An arginine projects from a helix of the ribonuclease VapC, from the Terrabacteria group, its long aliphatic stem and charged tip lying beside a patch of nonpolar side chains. A 64-residue minibinder directed at this surface was mutated one step at a time, each variant being compared with its parent, the best design so far. All structures and binding changes were computed rather than measured, the changes reflecting how favorably each variant's predicted interface was judged.

Target sequence: MTPPLLYLLDTNICIFTMNRRPEQVGRRMQEVTSAGHRLGISSVTLHELWYGVRRSGRPDQNAARLSAFVGTLDVFDFGKDAAEAAAQIRAALASSGSPIGPYDVLIAGHAQSLNARVVTNNLGEFAHVPGLRCEDWTREEGEG

Starting binder: MKFTSQERVIIAMSFYFNRLMGGSIERMSKPLRKLLERFKAEATEEDIKEVAEDFERVFKIDFI

Folding the sequences together gives this model.
């Protein structure tokens, strides 16, 4: 039996889901889960989302929305295996002169340690990471 | 009042997100499951209507 795939959502994809815009994000999410695959976030992404809530103009309402969202998917703690993978990625990208953002490298390492795909609207950053599988759920079908 | 406004928003939003995740209540976190179990056991018709109204209202406001 083939195990289900795991998708790690980045911060922007989570926000798009909660806003229901662009709507292709929610549609792709339902397709993936209907196919039996799993969705989750890194605790690094959880930290970013809570920071945004605490800085927002409606922190109590946004906290309730985020609590519901987090309660319906898996949250993966950023641990020792993720840290080692992220360090390897960071070093390799520095050596090739193609560094990416500091939080993006953490998410990339976490995804590799879990054998997960990254869902992001910033393919350009993650494309530098060799062997990392990424998808942009904000892209319309046929646009590449 | 059996449910706070924050609890009602959590309940309303969880129905939407659960549909996106394939409708499996067993995958929900323990605190969320306990809240939904309490809602199922204790909600009056008025509580149910307020949650349904909160569902419609919440999506008119952007997250963050």
């Amino acid at each position: 039996m083939t195990p289900p795939l795991l998708y790690l959502l980045d911060t922007n994809i989570c926000i798009f889901t909660m806003n229901r815009r662009p709507e292709q994000v929610g549609r792709r999410m339902q397709e993936v889960t209907s196919a039996g695959h799993r969705l989750g976030i890194s605790s690094v992404t959880l930290h970013e989302l809570w920071y945004g809530v605490r800085r927002s103009g409606r922190p109590d309402q946004n906290a309730a929305r985020l609590s519901a969202f987090v309660g319906t998917l898996d949250v993966f703690d950023f641990g020792k295996d993720a840290a080692e993978a992220a360090a390897q990625i960071r070093a390799a990208l520095a050596s090739s002169g193609s560094p990416i953002g500091p939080y993006d490298v953490l998410i990339a390492g976490h995804a590799q340690s879990l054998n997960a795909r990254v869902v992001t609207n910033n393919l350009g950053e993650f494309a530098h990471v060799p062997g990392l599988r990424c998808e942009d759920w904000t892209r319309e079908e046929g646009e590449g | 009042m059996k449910f706070t406004s924050q609890e009602r928003v959590i309940i309303a939003m969880s129905f939407y997100f659960n549909r996106l995740m394939g409708g499996s209540i067993e995958r929900m976190s323990k605190p969320l499951r306990k809240l939904l179990e309490r809602f199922k056991a204790e909600a009056t018709e008025e509580d149910i209507k307020e949650v349904a109204e909160d569902f419609e209202r919440v999506f008119k406001i952007d997250f963050i």

In the starting model, the binder's first helix lay across the target helix bearing that arginine, R65. Binder V9 and I10 rested on target A64, while binder F17 and M21 met target F69 and T72. The binder's C-terminal loop reached toward target I15, M18 and N19.

The first step changed F to T at position 63 of the binder, and predicted binding was greatly reduced. In the parent, this loop phenylalanine sat in a pocket formed by target I15, M18, V53, N62, R65 and L66, with its backbone hydrogen-bonded to target N19. The variant could not be placed reliably on the target. Threonine is short and partly polar, and it probably left most of the pocket empty.

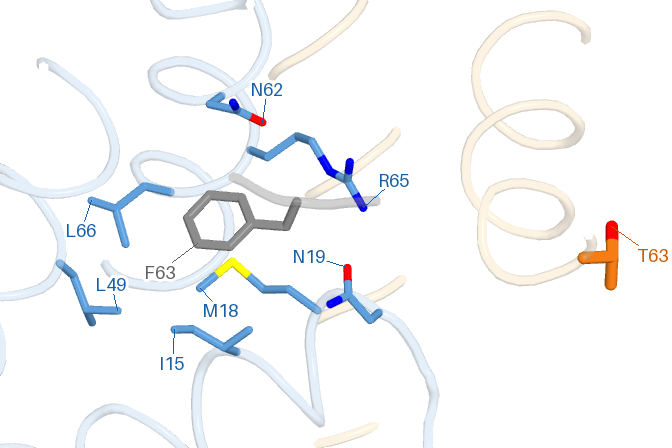
F to T at position 63, overlaid on the parent's pose, with the old side chain in gray, the new one in orange and target residues including I15, M18 and L66 in blue. In every panel, a dashed line is a polar contact in that particular model; the description keeps to bonds found in a majority of the models.

Mutating F to L at position 63 was predicted to diminish binding as well. Leucine kept the backbone bond to target N19 and still touched M18, N62 and R65, but fell short of I15, V53 and L66. Its backbone gained a hydrogen bond to target N62 as binder I64 lost one, and the backbone of binder F59 bonded to target R21. These adjustments apparently could not compensate for a less completely filled pocket.

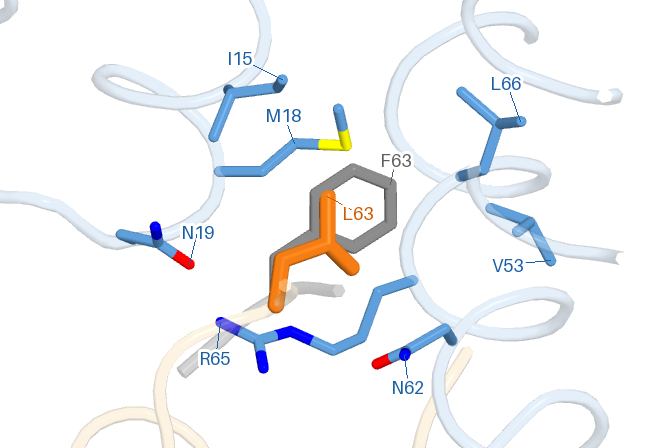
F to L at position 63, among target I15, M18, V53, N62, R65 and L66.

With N to T at position 18, predicted binding was essentially unchanged. This residue of the first helix only grazed target T72, whether asparagine or threonine, so the exchange of small polar side chains probably had little to act on. The starting design remained the parent.

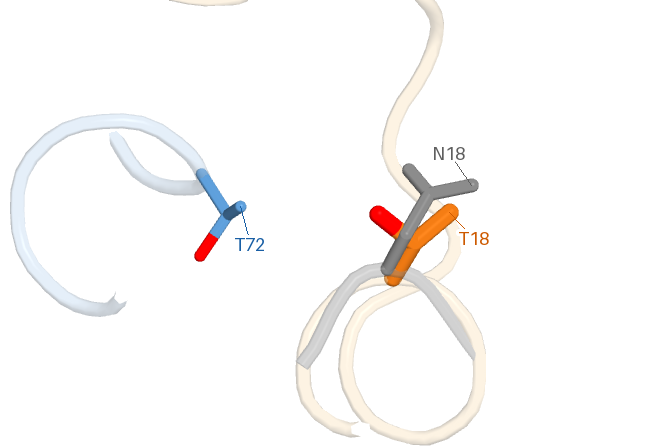
N to T at position 18, beside target T72.

The variant carrying F to N at position 17 was predicted to bind more weakly. From the first helix, the phenylalanine had spread across target T17, M18, A68, F69 and T72, whereas asparagine reached only F69 and T72. A small amide was probably a poor cover for so broad and largely nonpolar a surface.

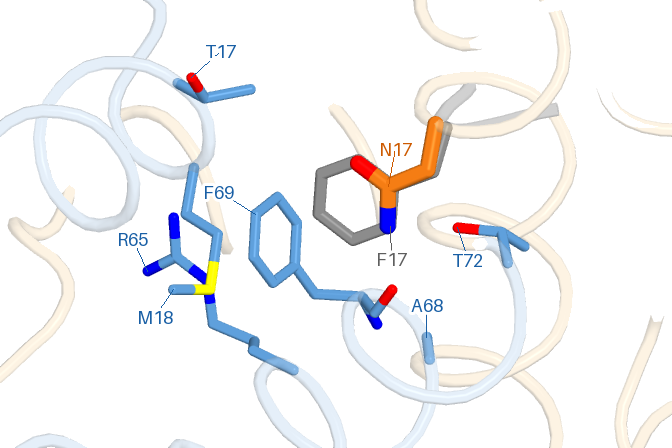
F to N at position 17, with target T17, M18, A68, F69 and T72.

Changing R to K at position 57 made no appreciable difference to predicted binding. The arginine, in the third helix, had only brushed target Q61, and the lysine made no lasting contact. The mutation preserved the positive charge at the edge of the interface, and it was not carried forward.

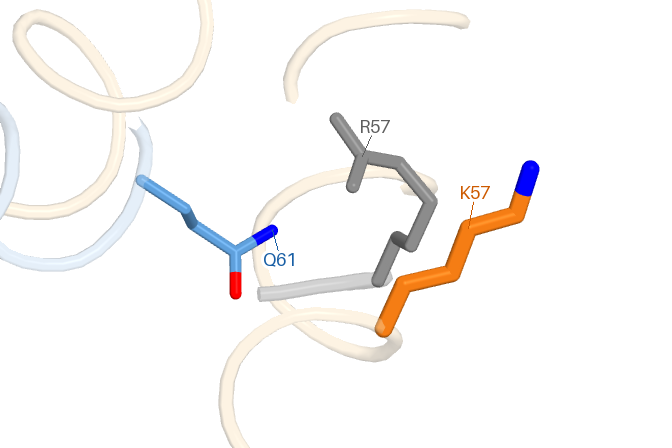
R to K at position 57, near target Q61.

The next step, F to Q at position 63, was expected to reduce affinity sharply. The parent's ring had been well seated among target I15, M18, V53 and L66, but the variant gave no trustworthy bound arrangement. Glutamine is longer than threonine, which suggests that reach alone was insufficient. Burying an amide among nonpolar groups sacrifices its hydrogen bonds to water.

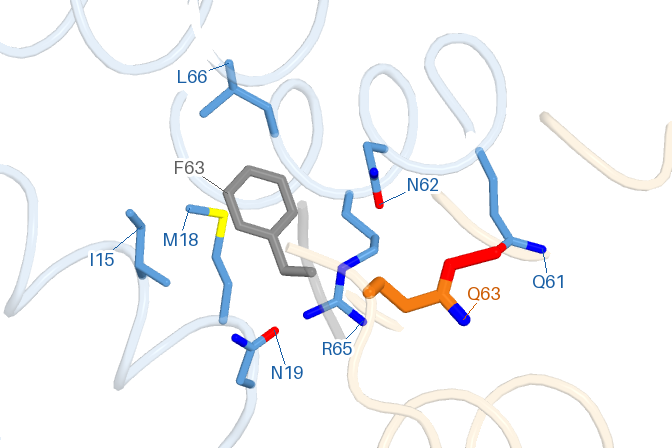
F to Q at position 63, with target I15, M18, N19, N62, R65 and L66.

When the mutation was F to Y at position 63, predicted binding was reduced. Tyrosine retained the packing against target I15, M18, V53, N62 and R65, along with the backbone bond to N19. It added a hydrogen bond to the backbone of target L49 but lost contact with L66. Accommodating the hydroxyl may have shifted the ring or cost more in desolvation than it repaid, for a new hydrogen bond need not be a net gain.

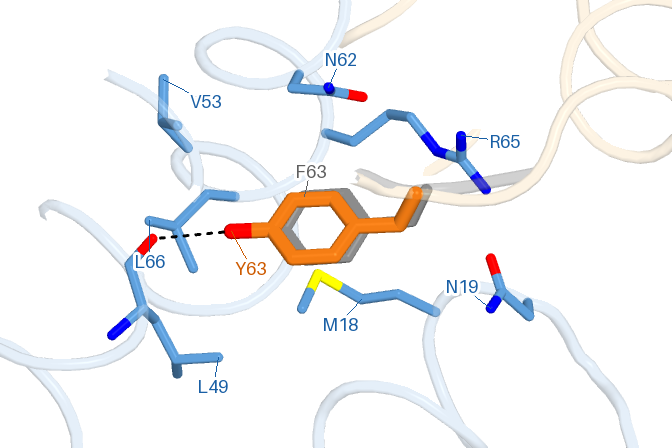
F to Y at position 63, with target M18, L49, V53, N62 and L66.

A change of M to N at position 21 left predicted binding about where it was. Methionine, near the end of the first helix, had lain against target M29, L39, F69, T72 and L73. Asparagine kept the contact with L73 and formed a hydrogen bond to the backbone of T72. That bond may have offset the lost packing, but it brought no clear advantage, and the parent kept its methionine.

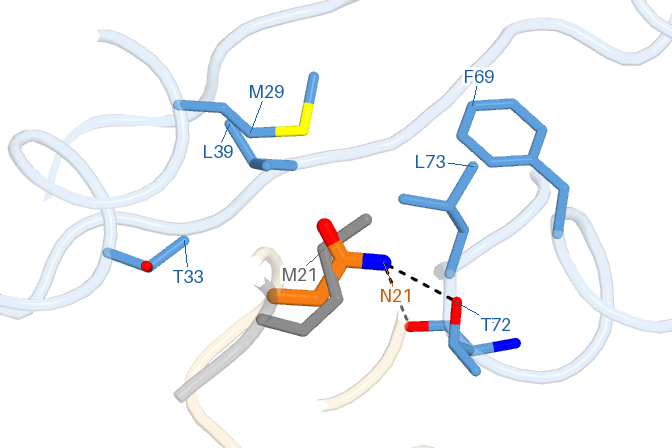
M to N at position 21, with target M29, L39, F69, T72 and L73.

The mutation of M to D at position 13 was predicted to diminish binding. This first-helix methionine had made only glancing contact with target R65 and A68. Aspartate formed a salt bridge with R65, while binder L20 lost its contact with target Q30. Although the charges were complementary, stripping water from a short carboxylate is costly, and that cost may have outweighed the ion pair.

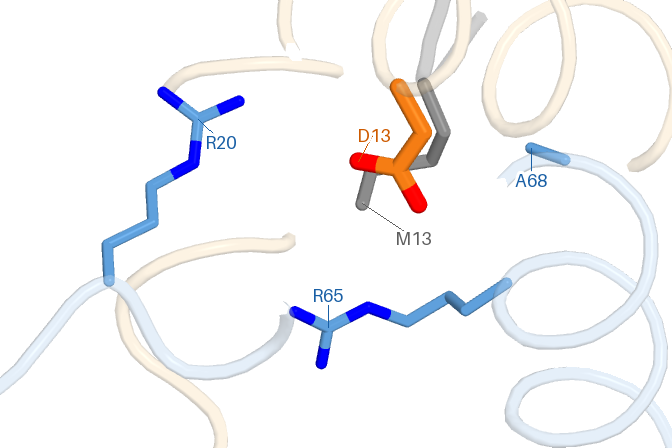
M to D at position 13, with target R20, R65 and A68.

After the mutation of F to H at position 63, the design was predicted to bind far more weakly. No dependable model of the complex emerged to compare with the parent's filled pocket. Histidine is aromatic, but smaller and much more polar than phenylalanine. Since leucine and tyrosine had been less damaging than histidine, glutamine or threonine, the pocket seemed to favor nonpolar bulk over aromaticity as such.

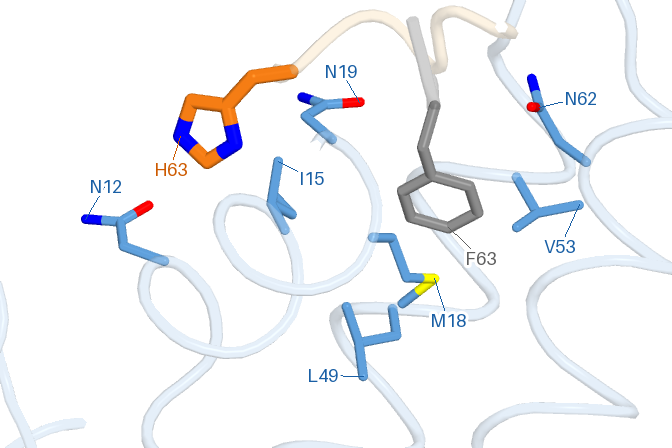
F to H at position 63, overlaid on the parent's pose, with target I15, M18, N19, L49 and V53.

The step from V to Q at position 58 was predicted to boost binding. Valine, in the third helix, had simply leaned against target R65. Glutamine hydrogen-bonded to that arginine through both its side chain and its backbone, and binder F17 now packed against the arginine too. A long, neutral amide can accept a hydrogen bond from a guanidinium group without burying another charge, and here it may have steadied R65 against the binder. This variant became the parent.

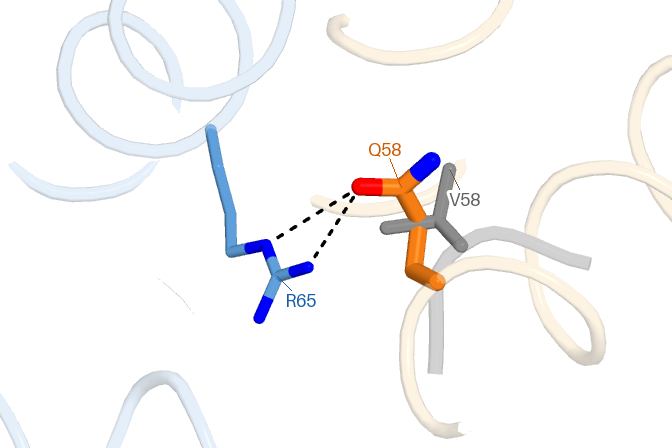
V to Q at position 58, beside target R65.

In the new parent, I to E at position 61 had little effect on predicted binding. The loop isoleucine had touched target R58 and made a backbone hydrogen bond to target R65. Glutamate preserved both interactions and added a salt bridge to target R58. Ion pairs open to solvent often contribute little because water competes for both partners, which may have been the case here. The mutation was not retained.

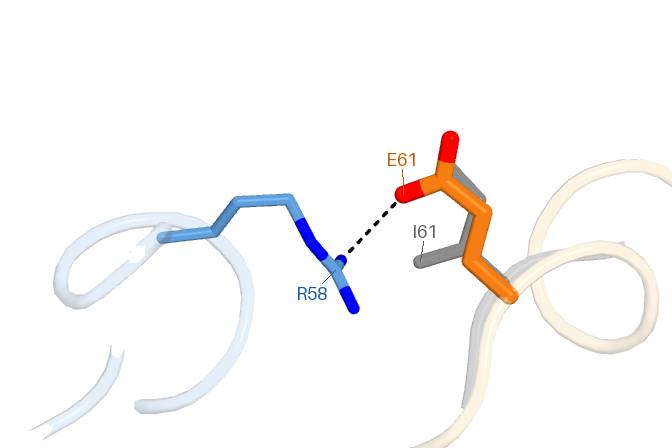
I to E at position 61, beside target R58.

Mutating L to H at position 32 was expected to reduce affinity. Leucine, in the second helix, had rested on target G71, where the absence of a side chain allows a close approach. Histidine lay against target S67 instead, and binder M28 took up contact with target G71. The backbone-to-backbone hydrogen bond between binder S29 and target G71 disappeared, as did the packing of binder M13 and F17 against target R65. The polar ring appeared to disturb the fit well beyond its own position.

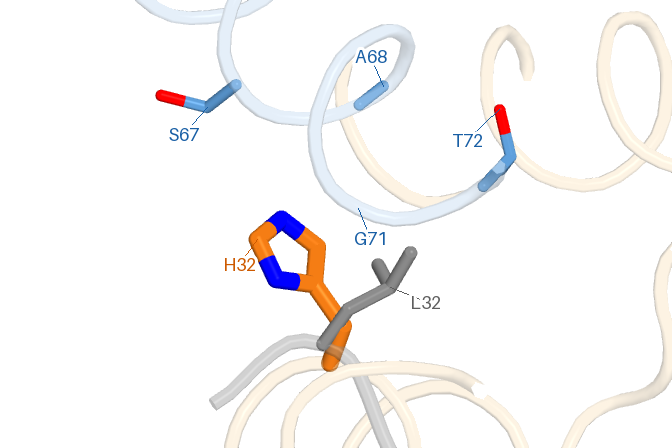
L to H at position 32, with target S67, A68, G71 and T72.

After Y to Q at position 16, predicted binding held steady. Both side chains extended from the first helix to lie against target R20, so that contact did not seem to require a ring. Elsewhere, binder M13, F59 and I61 lost their packing against target R65, N19 and R58, respectively, at no evident cost. The parent kept its tyrosine.

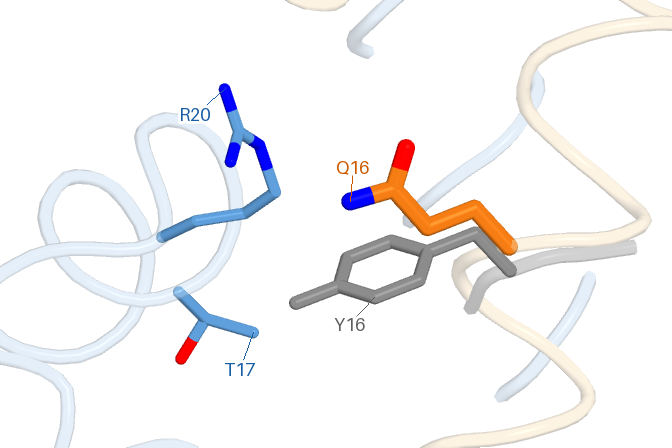
Y to Q at position 16, with target T17 and R20.

Changing F to H at position 17 gave a variant predicted to bind more weakly. Histidine stayed in touch with target A68, F69 and T72 and hydrogen-bonded to the backbone of F69, but gave up T17, M18 and R65. Binder Q58 also lost its side-chain hydrogen bond to target R65. As with asparagine earlier, a smaller and more polar residue covered only part of the patch, which probably accounted for the decline.

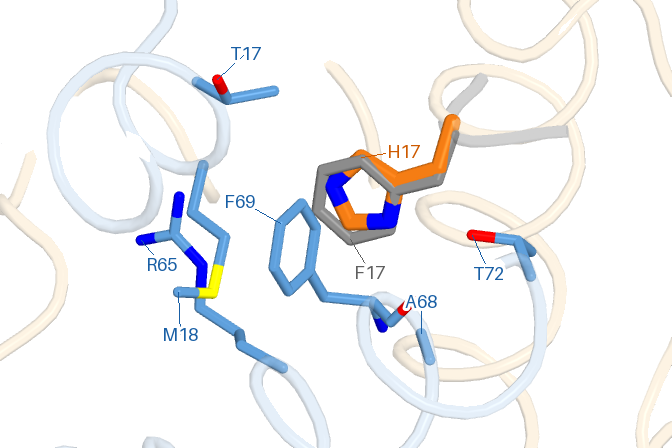
F to H at position 17, with target T17, M18, R65, A68, F69 and T72.

With F to Q at position 55, predicted binding was improved. The phenylalanine, in the third helix, had scarcely reached target R20, and glutamine made no persistent contact with the target. Binder F59 and I61 also ceased to pack against target N19 and R58, respectively. The contacts therefore did not explain the gain. The mutation was kept.

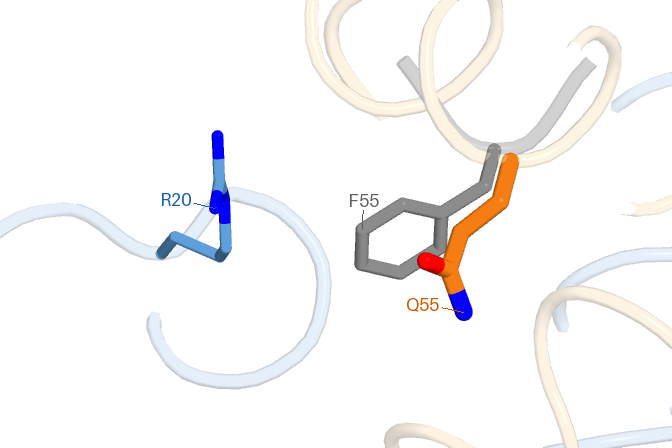
F to Q at position 55, near target R20.

The best design overall thus combined V to Q at position 58 with F to Q at position 55. It was predicted to bind far more tightly than the starting binder, and its interface was modelled with confidence.

Final binder: MKFTSQERVIIAMSFYFNRLMGGSIERMSKPLRKLLERFKAEATEEDIKEVAEDQERQFKIDFI

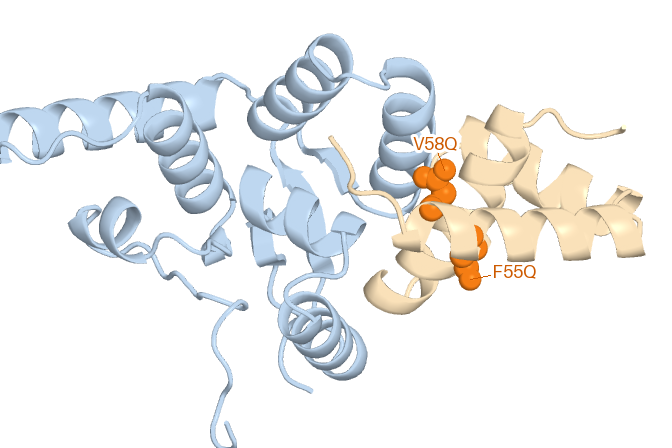
The final complex, with the target in pale blue, the binder in pale orange and the binder's mutated side chains, Q55 and Q58, as orange spheres.

Against this target, the predictions favored a binder built around phenylalanines at positions 63 and 17. F63 filled the pocket lined by target I15, M18, V53 and L66, and F17 covered the patch around target M18, A68, F69 and T72. Leucine at binder position 32 suited the close approach to target G71. Glutamine was favored at position 58, where it hydrogen-bonded to target R65, and at position 55, for reasons that remained unclear. Binder positions 16, 18, 21, 57 and 61 each tolerated the one substitution tried.

The predictions disfavored smaller or more polar residues at binder positions 17 and 63, including even tyrosine at 63, along with histidine at 32 and aspartate at 13. Added salt bridges to the target's arginines brought no predicted benefit. The favored pattern was to keep the large nonpolar anchors in place and offer target R65 a neutral hydrogen-bonding partner.